# Designing an antibody against a small peptidoglycan-associated lipoprotein

The target is a small peptidoglycan-associated lipoprotein from Salipaludibacillus, and the sequence shown may be just one domain of it. The site is a largely helical surface, bordered by a loop and a strand, that mixes charged, polar and hydrophobic side chains.

Target sequence: MSRMLLIIFMSSCFYLTSCGSQAIVSNYPFLDTDGEEDTAVTILFSDDHDYSTENNYYDALIDVQQKHPNKLSNVNIVSQTDTELVQFYEIEQFPTLLLVDDLEVMLRIEGEKDVTSIYSKLDSTVKKQQERSS

Starting antibody variable domains: VH: QVQLQQSGGGSVKPGGSLKLSCSASGFDIQNHTISWVRQTPEKRLEWVASMFRDGDALYPDTVKGRFTISRDTVKNIVYLQMSSLRSEDTAMYYCVRLAFGETYWGQGTTVTVSS VL: DVLLTQTPLSLPVSLGEQASISCRSSQSLEGSNGFYLLEWYLQKPGQSPKLLIYKNPPLASGVPDRFSGSGSGTDFTLKISRVEAEDLGIYYCFQLSQQPYTFGGGTKLEIK

Folding the sequences together gives this model.
Amino acid sequence: MSRMLLIIFMSSCFYLTSCGSQAIVSNYPFLDTDGEEDTAVTILFSDDHDYSTENNYYDALIDVQQKHPNKLSNVNIVSQTDTELVQFYEIEQFPTLLLVDDLEVMLRIEGEKDVTSIYSKLDSTVKKQQERSS
Amino acid sequence: QVQLQQSGGGSVKPGGSLKLSCSASGFDIQNHTISWVRQTPEKRLEWVASMFRDGDALYPDTVKGRFTISRDTVKNIVYLQMSSLRSEDTAMYYCVRLAFGETYWGQGTTVTVSS
Amino acid sequence: DVLLTQTPLSLPVSLGEQASISCRSSQSLEGSNGFYLLEWYLQKPGQSPKLLIYKNPPLASGVPDRFSGSGSGTDFTLKISRVEAEDLGIYYCFQLSQQPYTFGGGTKLEIK
């Protein structure tokens, strides 16, 4: 009787994906788009030591956000030193831009890119999102 | 070396029309969003049009249906066609290439709408 | 919409004095990494606006180090440590953090 291990902690492992999702949202509340179902979460993973490669991402984001108001969240800038979120989304290059809906990556753009390429991918992704909502 | 050279302003009566030109050098206009921003006599800045990289245009409600932005990518010129002009459209009009950290403004063109 | 309120509307100074210009946002302009998506422009008499600061606080290329930007959340400040004649004009803040992007009403820096 005294050797019954509390396997109850182990039986909650069925919630692994759920536990991971709840933990990440608890630490990063901006991932929760509560009440804004047509708004994608915008995340820019930034290299704190070299901001010059990010300017094209900001240029493209400004234009897409102006063209499509209320379809993207405000930009959430995440440092390369934020190992929890970097590992969760498997970020291997900086900068990296993600569009996320309910933790799911809708768009991933990695590394140094020109503004036209970034803009086109963002614009196309937002247009697809709008078509689903109509 | 990036330059935005404007022309086409002037005085017009209410209900009149004007076409503003913005000639770009040092870059290709089809690789950038070009906007028109106006500065009122009270020195307030107001956005009035954008031409996006893909050729789509956007306007605020205050000018929608009256103003048309267009471009000639061969001549590297952006235009603002203004129609049904009102006294509140009196302003200095700037064409602007918004680039994060590298924004460029034209020299401005005065538009006066008065009886 | 984000309303940017600049104070003062007019700032008379003597050359060599320090100047401080405030921009207050009606909503937080949060950014991580210590950068905010807020820019500062100077419009000299008879000229187009010119960029001074992007991502508050980094200075734009060619801007003298007597200019500095600071602030967080809703309150942002542009400081000039020693005003020179070439610094006179109208200063605007501009936010890129929240749609729609908006300008402040302007602050005129002028000689006493």

Residues are numbered sequentially along each chain, not by an antibody scheme. The structures and binding effects described here may be plausible, but all are computed and none is measured. Each round mutates the baseline, the best design so far, at several positions together, so no outcome can be assigned to one mutation alone.

## Round 1

What happens with phenylalanine in place of Ser50, glycine in place of Asp56 and arginine in place of Ala99 in the heavy chain, plus lysine in place of light-chain Phe35?

Predicted affinity is lower, and the baseline stays. The variant cannot be placed reliably on the target, so its contacts are unknown. Heavy-chain Asp56 forms salt bridges with target Lys67 and Lys127 in the baseline, which glycine cannot do. The other three original residues make little or no contact.

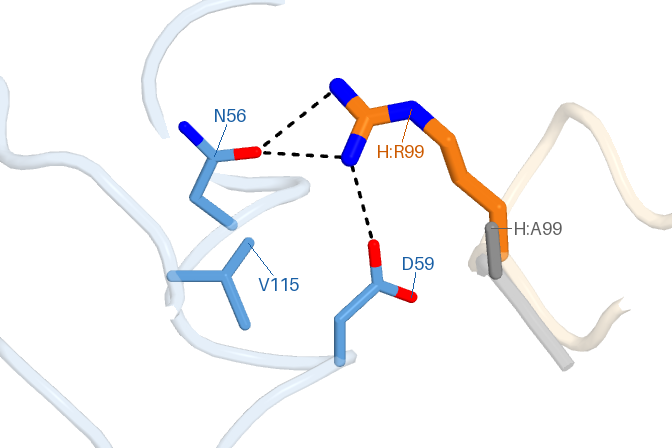
Arginine in place of heavy-chain Ala99, with the old side chain gray, the new one orange and target Asn56, Asp59 and Val115 blue. Throughout, dashed lines are the polar contacts of just the one model drawn; only those that persist from model to model count as bonds in the text.

## Round 2

How does the antibody fare with lysine in place of Thr33, glutamate in place of Phe52 and tyrosine in place of Ala99 in the heavy chain, and leucine in place of light-chain Ser32?

The set is predicted to impair binding and is dropped. Again no dependable pose emerges. In the baseline, heavy-chain Thr33 hydrogen-bonds to target Asp63, while Phe52 lies against target Asp63, Gln66 and Lys67. Glutamate would trade that ring for a negative charge near Asp63, a plausible cost.

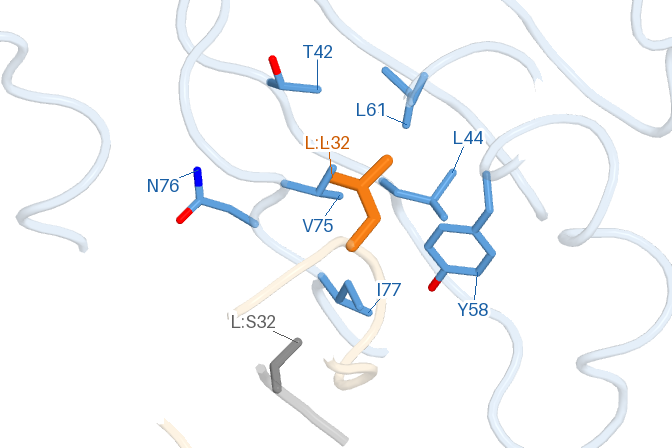
Leucine in place of light-chain Ser32, overlaid on the earlier pose, with target Tyr58, Leu61, Val75 and Ile77.

## Round 3

What follows from tryptophan in place of heavy-chain Phe52, glutamine in place of heavy-chain Asp54, alanine in place of light-chain Asn33 and serine in place of light-chain Gln98?

Predicted affinity is much lower, leaving the baseline unchanged. Heavy-chain Asp54 pairs with target Lys67 and Lys127, though it also sits near the like-charged Asp123. Glutamine removes attraction and repulsion alike. Both original light-chain residues only graze the target. Without a trustworthy pose, the cause remains open.

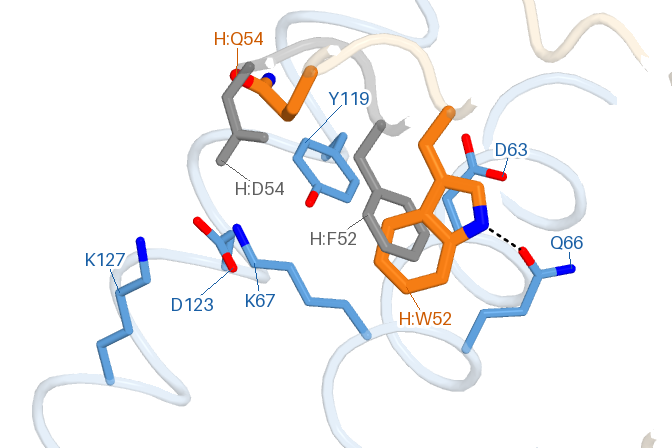
Tryptophan in place of heavy-chain Phe52 and glutamine in place of Asp54, with target Asp63, Lys67, Asp123 and Lys127.

## Round 4

What if tryptophan in place of heavy-chain Phe52 comes with tyrosine in place of Asn33, threonine in place of Ser97 and histidine in place of Gln99 in the light chain?

This combination is predicted to weaken binding and is set aside. The pose shifts. Heavy-chain Trp52 adds a hydrogen bond to target Asp63 and packing against Tyr119, and light-chain Tyr33 reaches target Gln65 and Val75. Light-chain position 97 loses its backbone hydrogen bond to target Asn74, while position 99 trades contact with Gln65 for a bond to the Gln66 backbone. These mixed changes do not clearly explain the decline.

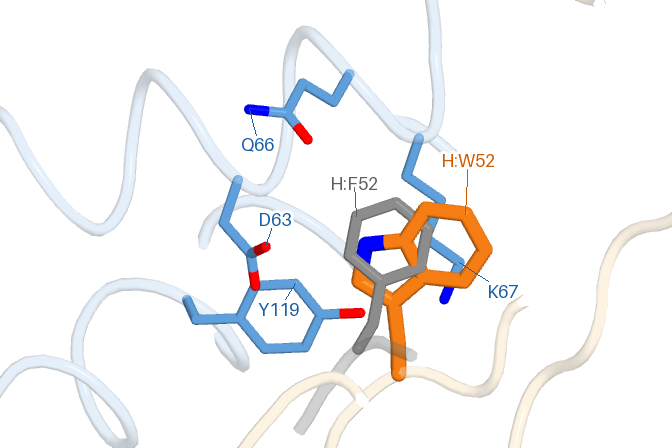
Tryptophan in place of heavy-chain Phe52, with target Asp63, Gln66, Lys67 and Tyr119.

## Round 5

What is the effect of glutamate in place of Gln30, tyrosine in place of His32 and proline in place of Arg53 in the heavy chain, with phenylalanine in place of light-chain Gly31?

Predicted affinity is higher, and all four mutations enter the baseline. In a shifted pose, light-chain Phe31 settles against target Tyr58, Leu61, Ile62 and Val75, where glycine had no steady contact, and their backbones hydrogen-bond at Val75. Heavy-chain Glu30 gains a backbone hydrogen bond to target Thr116, while Tyr32 makes no lasting contact. Heavy-chain Pro53 still touches target Tyr119 but gives up arginine's salt bridge to Asp63. Covering a hydrophobic patch with a ring may outweigh that loss.

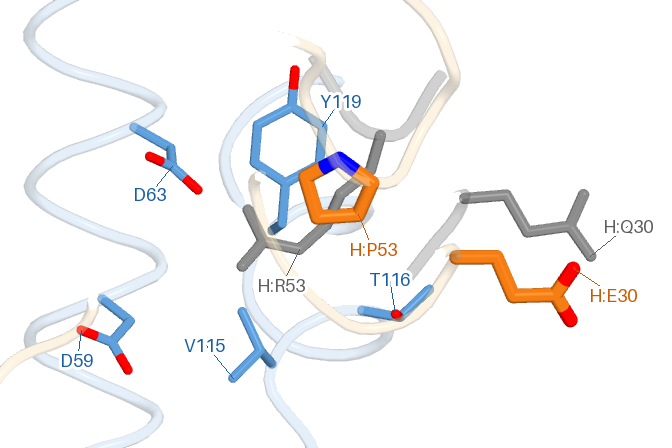
Proline in place of heavy-chain Arg53 and glutamate in place of Gln30, with target Asp63, Thr116 and Tyr119.

## Round 6

What do leucine in place of Glu30 and leucine in place of Gln99, both in the light chain, do?

They are predicted to strengthen binding, and both are kept. Leu99, in the third light-chain loop, retains its backbone hydrogen bond to target Gln66 and exchanges a side-chain hydrogen bond for packing on that residue. Position 30 only brushes target Asn74 either way. Heavy-chain Phe52 also gains contact with target Gln66, and light-chain Asn33 with Ile77, so closer packing may be the benefit.

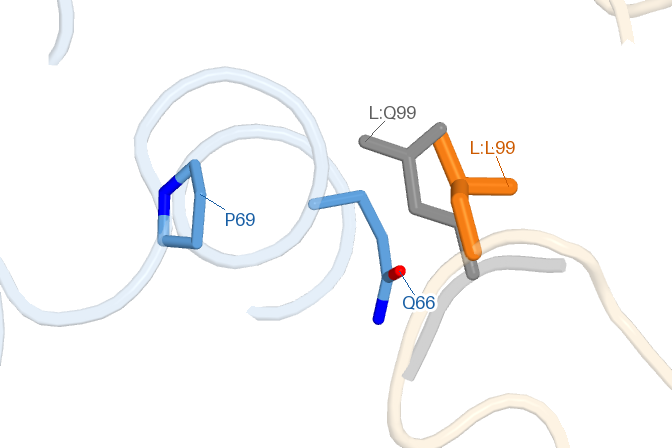
Leucine in place of light-chain Gln99, with target Gln66 and Pro69.

## Round 7

How does the heavy chain respond to isoleucine in place of Thr33, tyrosine in place of Phe52, arginine in place of Asp56 and glutamine in place of Phe100?

Predicted affinity is far lower, so the baseline stands. No reliable pose is found, but all four positions have baseline contacts at stake. Isoleucine lacks the hydroxyl for bonding to target Asp63, arginine puts a positive charge near target Lys67, and glutamine removes the ring resting on target Tyr58.

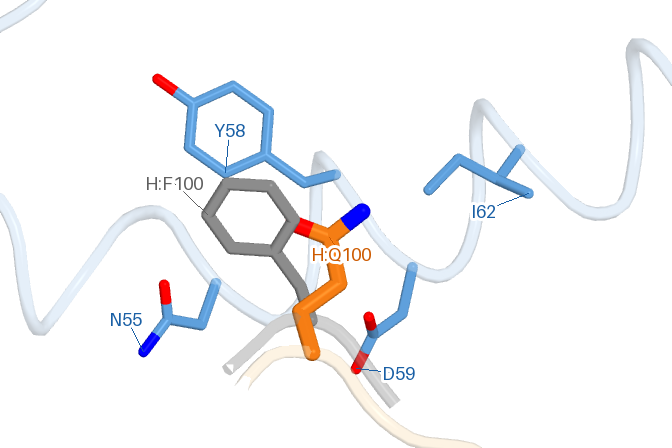
Glutamine in place of heavy-chain Phe100, with target Asn55, Tyr58, Asp59 and Ile62.

## Round 8

What comes of tyrosine in place of Leu58, phenylalanine in place of Leu98 and serine in place of Ala99 in the heavy chain, alongside tyrosine in place of light-chain Gln98?

These mutations are predicted to improve binding and form the new baseline. Heavy-chain Tyr58 packs against target Lys67, whereas leucine only skimmed Gln66. An aromatic face suits lysine's long side chain, which may help. The other three make little or no contact. Elsewhere, light-chain Tyr101 gains a hydrogen bond to target Gln66 and light-chain Leu30 packs on Asn74, although some other packing is lost.

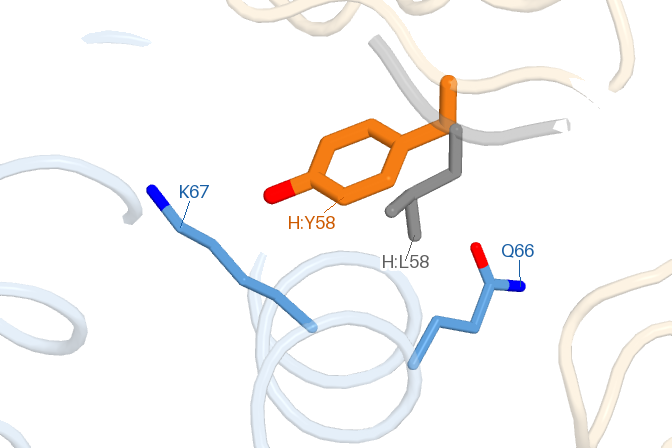
Tyrosine in place of heavy-chain Leu58, with target Gln66 and Lys67.

## Round 9

Where do histidine in place of heavy-chain Phe100 and serine in place of light-chain Leu99 lead?

The pair is predicted to weaken binding greatly and is discarded. Heavy-chain His100 adds hydrogen bonds to target Asn55 and Asp59 but loses phenylalanine's packing on target Tyr58. Light-chain Ser99 scarcely reaches target Gln66, and light-chain Tyr101 and Asn33 lose hydrogen bonds to Gln66 and Val75, respectively. The new polar contacts apparently cannot make up the difference.

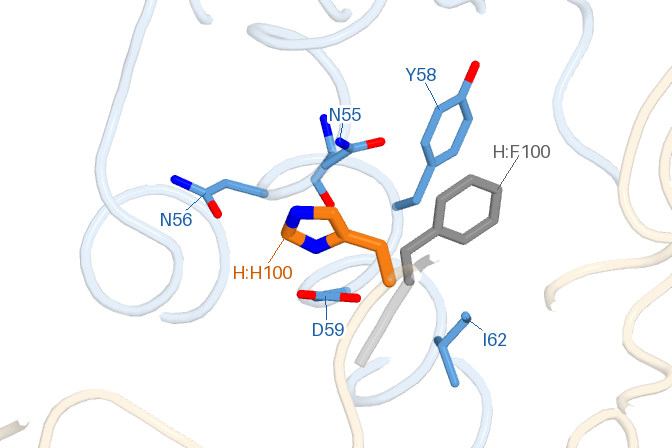
Histidine in place of heavy-chain Phe100, with target Asn55, Tyr58 and Asp59.

## Round 10

What changes with asparagine in place of Phe31 and serine in place of Leu96 in the light chain?

Predicted affinity is much lower, and neither mutation is retained. Light-chain Phe31 contacts target Tyr58, Leu61, Ile62, Gln65 and Val75, but asparagine merely grazes Asn74. Light-chain position 96 loses its backbone hydrogen bond to target Gln66, and the pose moves. A small amide is probably a poor substitute for a ring on this hydrophobic patch.

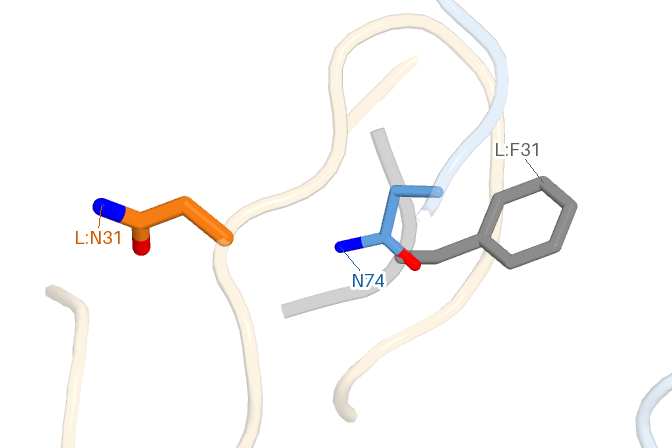
Asparagine in place of light-chain Phe31, with the old binder overlaid on the new pose and target Asn74 drawn.

## Round 11

What results from arginine in place of heavy-chain Asp56 and histidine in place of light-chain Tyr101?

Together they are predicted to impair binding severely, so the baseline holds. Heavy-chain Arg56 forms a salt bridge with target Asp63 and a hydrogen bond to Tyr119, but sits beside the positive Lys67, aspartate's former partner. The shorter light-chain His101 loses tyrosine's hydrogen bond and packing with target Gln66. Both the repulsion and the reduced reach could contribute.

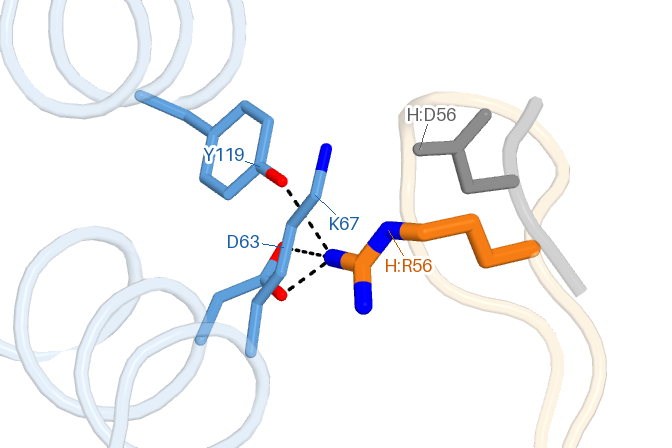
Arginine in place of heavy-chain Asp56, with target Asp63, Lys67 and Tyr119.

## Round 12

How do glycine in place of Phe31 and aspartate in place of Asn33 in the light chain play out?

Predicted affinity is far lower, and the variant is dropped. Its position on the target is uncertain. Glycine removes the ring from the hydrophobic patch. Light-chain Asn33 hydrogen-bonds to the backbones of target Val75 and Ile77 in the baseline, and aspartate's side chain could not donate a hydrogen bond as the amide can.

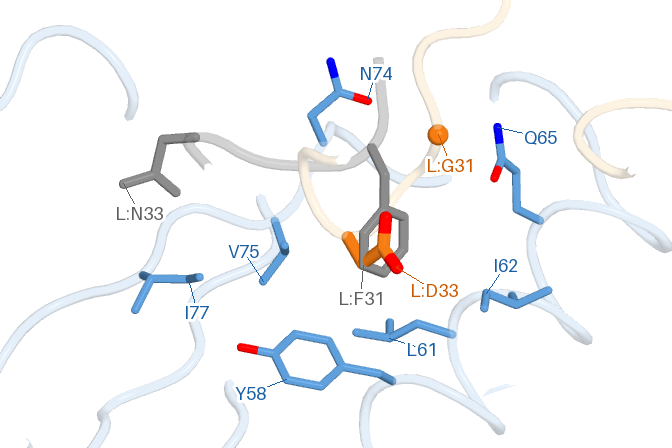
Glycine in place of light-chain Phe31 and aspartate in place of Asn33, with target Tyr58, Leu61, Ile62, Val75 and Ile77.

## Round 13

What about serine in place of heavy-chain Glu30, with leucine in place of Ser32, tryptophan in place of Leu96 and leucine in place of Ser97 in the light chain?

The set is predicted to weaken binding and is not kept. Heavy-chain Ser30 preserves the backbone bond to target Thr116, and light-chain Leu32 touches Val75 and Ile77 as serine does. Light-chain Trp96 and Leu97 add packing on target Ile62 and Gln65. However, light-chain Phe31 loses Gln65 and Asn33 loses its backbone bond to Val75, suggesting that the added bulk disturbs the first light-chain loop.

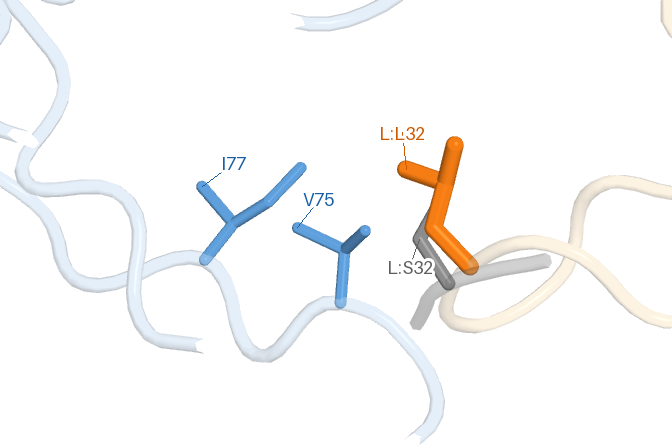
Leucine in place of light-chain Ser32, with target Val75 and Ile77.

## Round 14

What happens with leucine in place of Asn31, asparagine in place of Pro53 and asparagine in place of Asp54 in the heavy chain, plus tyrosine in place of light-chain Leu99?

Predicted affinity is lower, and the baseline remains. Heavy-chain Asn53 gains a hydrogen bond to target Asp63. Its neighbor Asn54 still packs on target Tyr119 but loses the hydrogen bond to it and the salt bridge to Lys67. Contacts at the other two positions are unchanged. The lost bonds or the removal of proline's rigidity might matter, but the contacts do not settle it.

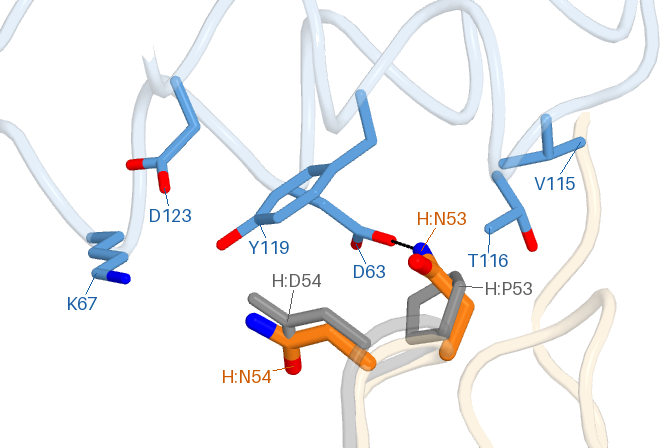
Asparagine in place of both heavy-chain Pro53 and Asp54, with target Asp63, Lys67, Tyr119 and Asp123.

## Round 15

What is the outcome of leucine in place of heavy-chain Asp54 and glutamine in place of light-chain Leu96?

Predicted affinity is about the same, so the baseline is retained. Heavy-chain Leu54 gives up the salt bridge to target Lys67 and the hydrogen bond to Tyr119, but packs on Tyr119 and Ser120 and ends the repulsion with Asp123. These effects may cancel. Light-chain Gln96 keeps the bond to target Gln66, which runs through its backbone.

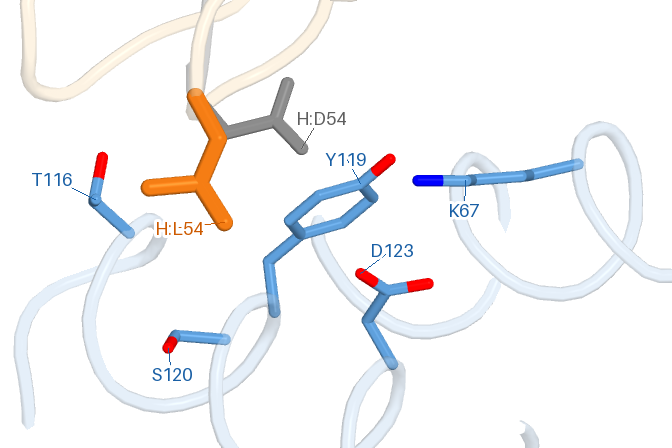
Leucine in place of heavy-chain Asp54, with target Lys67, Tyr119, Ser120 and Asp123.

## Round 16

What follows from phenylalanine in place of heavy-chain Tyr32, valine in place of heavy-chain Phe100, tryptophan in place of light-chain Ser32 and isoleucine in place of light-chain Leu37?

The combination is predicted to impair binding greatly and is set aside. Light-chain Trp32 spreads over target Tyr58, Leu61 and Ile62, while light-chain Phe31 loses the first two, as though the rings compete for one patch. Light-chain Ile37 has only slight contact with Ile62, on which leucine packs. Heavy-chain Phe32 gains target Val115, and heavy-chain Val100 still touches Tyr58, though with less surface to offer.

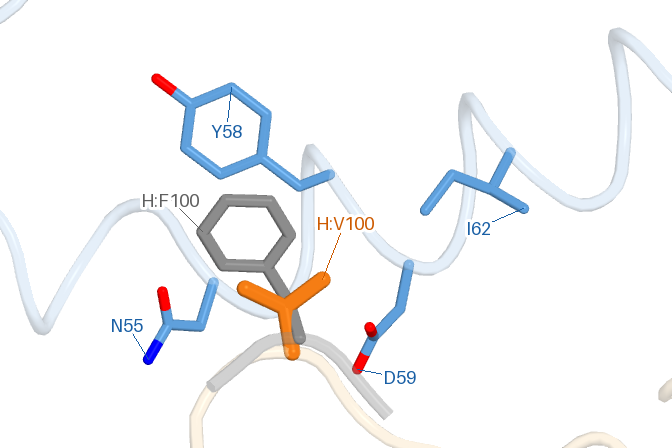
Valine in place of heavy-chain Phe100, with target Asn55, Tyr58, Asp59 and Ile62.

## What this target wants

The best design is the round 8 baseline, which carries the mutations of rounds 5, 6 and 8. Its predicted affinity is far higher than the starting antibody's, and its interface is modelled with confidence.

Final sequences: VH: QVQLQQSGGGSVKPGGSLKLSCSASGFDIENYTISWVRQTPEKRLEWVASMFPDGDAYYPDTVKGRFTISRDTVKNIVYLQMSSLRSEDTAMYYCVRFSFGETYWGQGTTVTVSS VL: DVLLTQTPLSLPVSLGEQASISCRSSQSLLFSNGFYLLEWYLQKPGQSPKLLIYKNPPLASGVPDRFSGSGSGTDFTLKISRVEAEDLGIYYCFQLSYLPYTFGGGTKLEIK

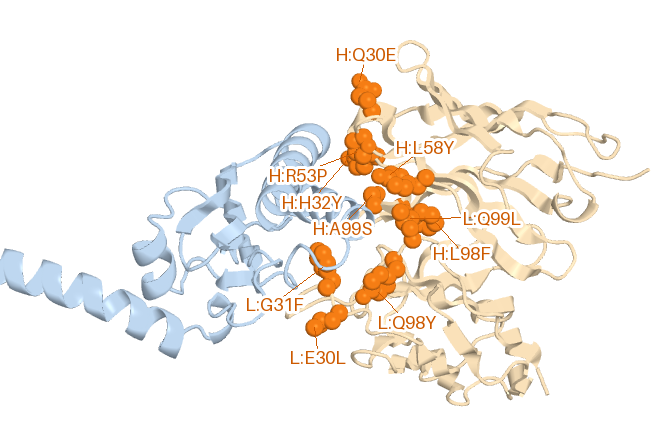
The final complex, with the target pale blue, the binder pale orange and side chains that differ from the start as orange spheres.

The predictions favor hydrophobic cover for target Tyr58, Leu61, Ile62, Val75 and Ile77. Light-chain Phe31 is central, supported by light-chain Phe35 and Leu37 and heavy-chain Phe100. A small serine at light-chain 32 leaves it room, and light-chain Asn33 bonds to the target backbone.

On the polar side, they favor a hydroxyl at heavy-chain 33 for target Asp63, and heavy-chain Phe52, Asp56 and Tyr58 around target Lys67. Target Gln66 suits light-chain Leu99 for packing and Tyr101 for hydrogen bonding. Heavy-chain 54 appears to accept aspartate or leucine.

With the caveat that no mutation is tested alone, the predictions argue against replacing light-chain Phe31 or heavy-chain Phe52 and Phe100, placing positive charge beside target Lys67, and crowding the first light-chain loop, even when doing so adds contacts.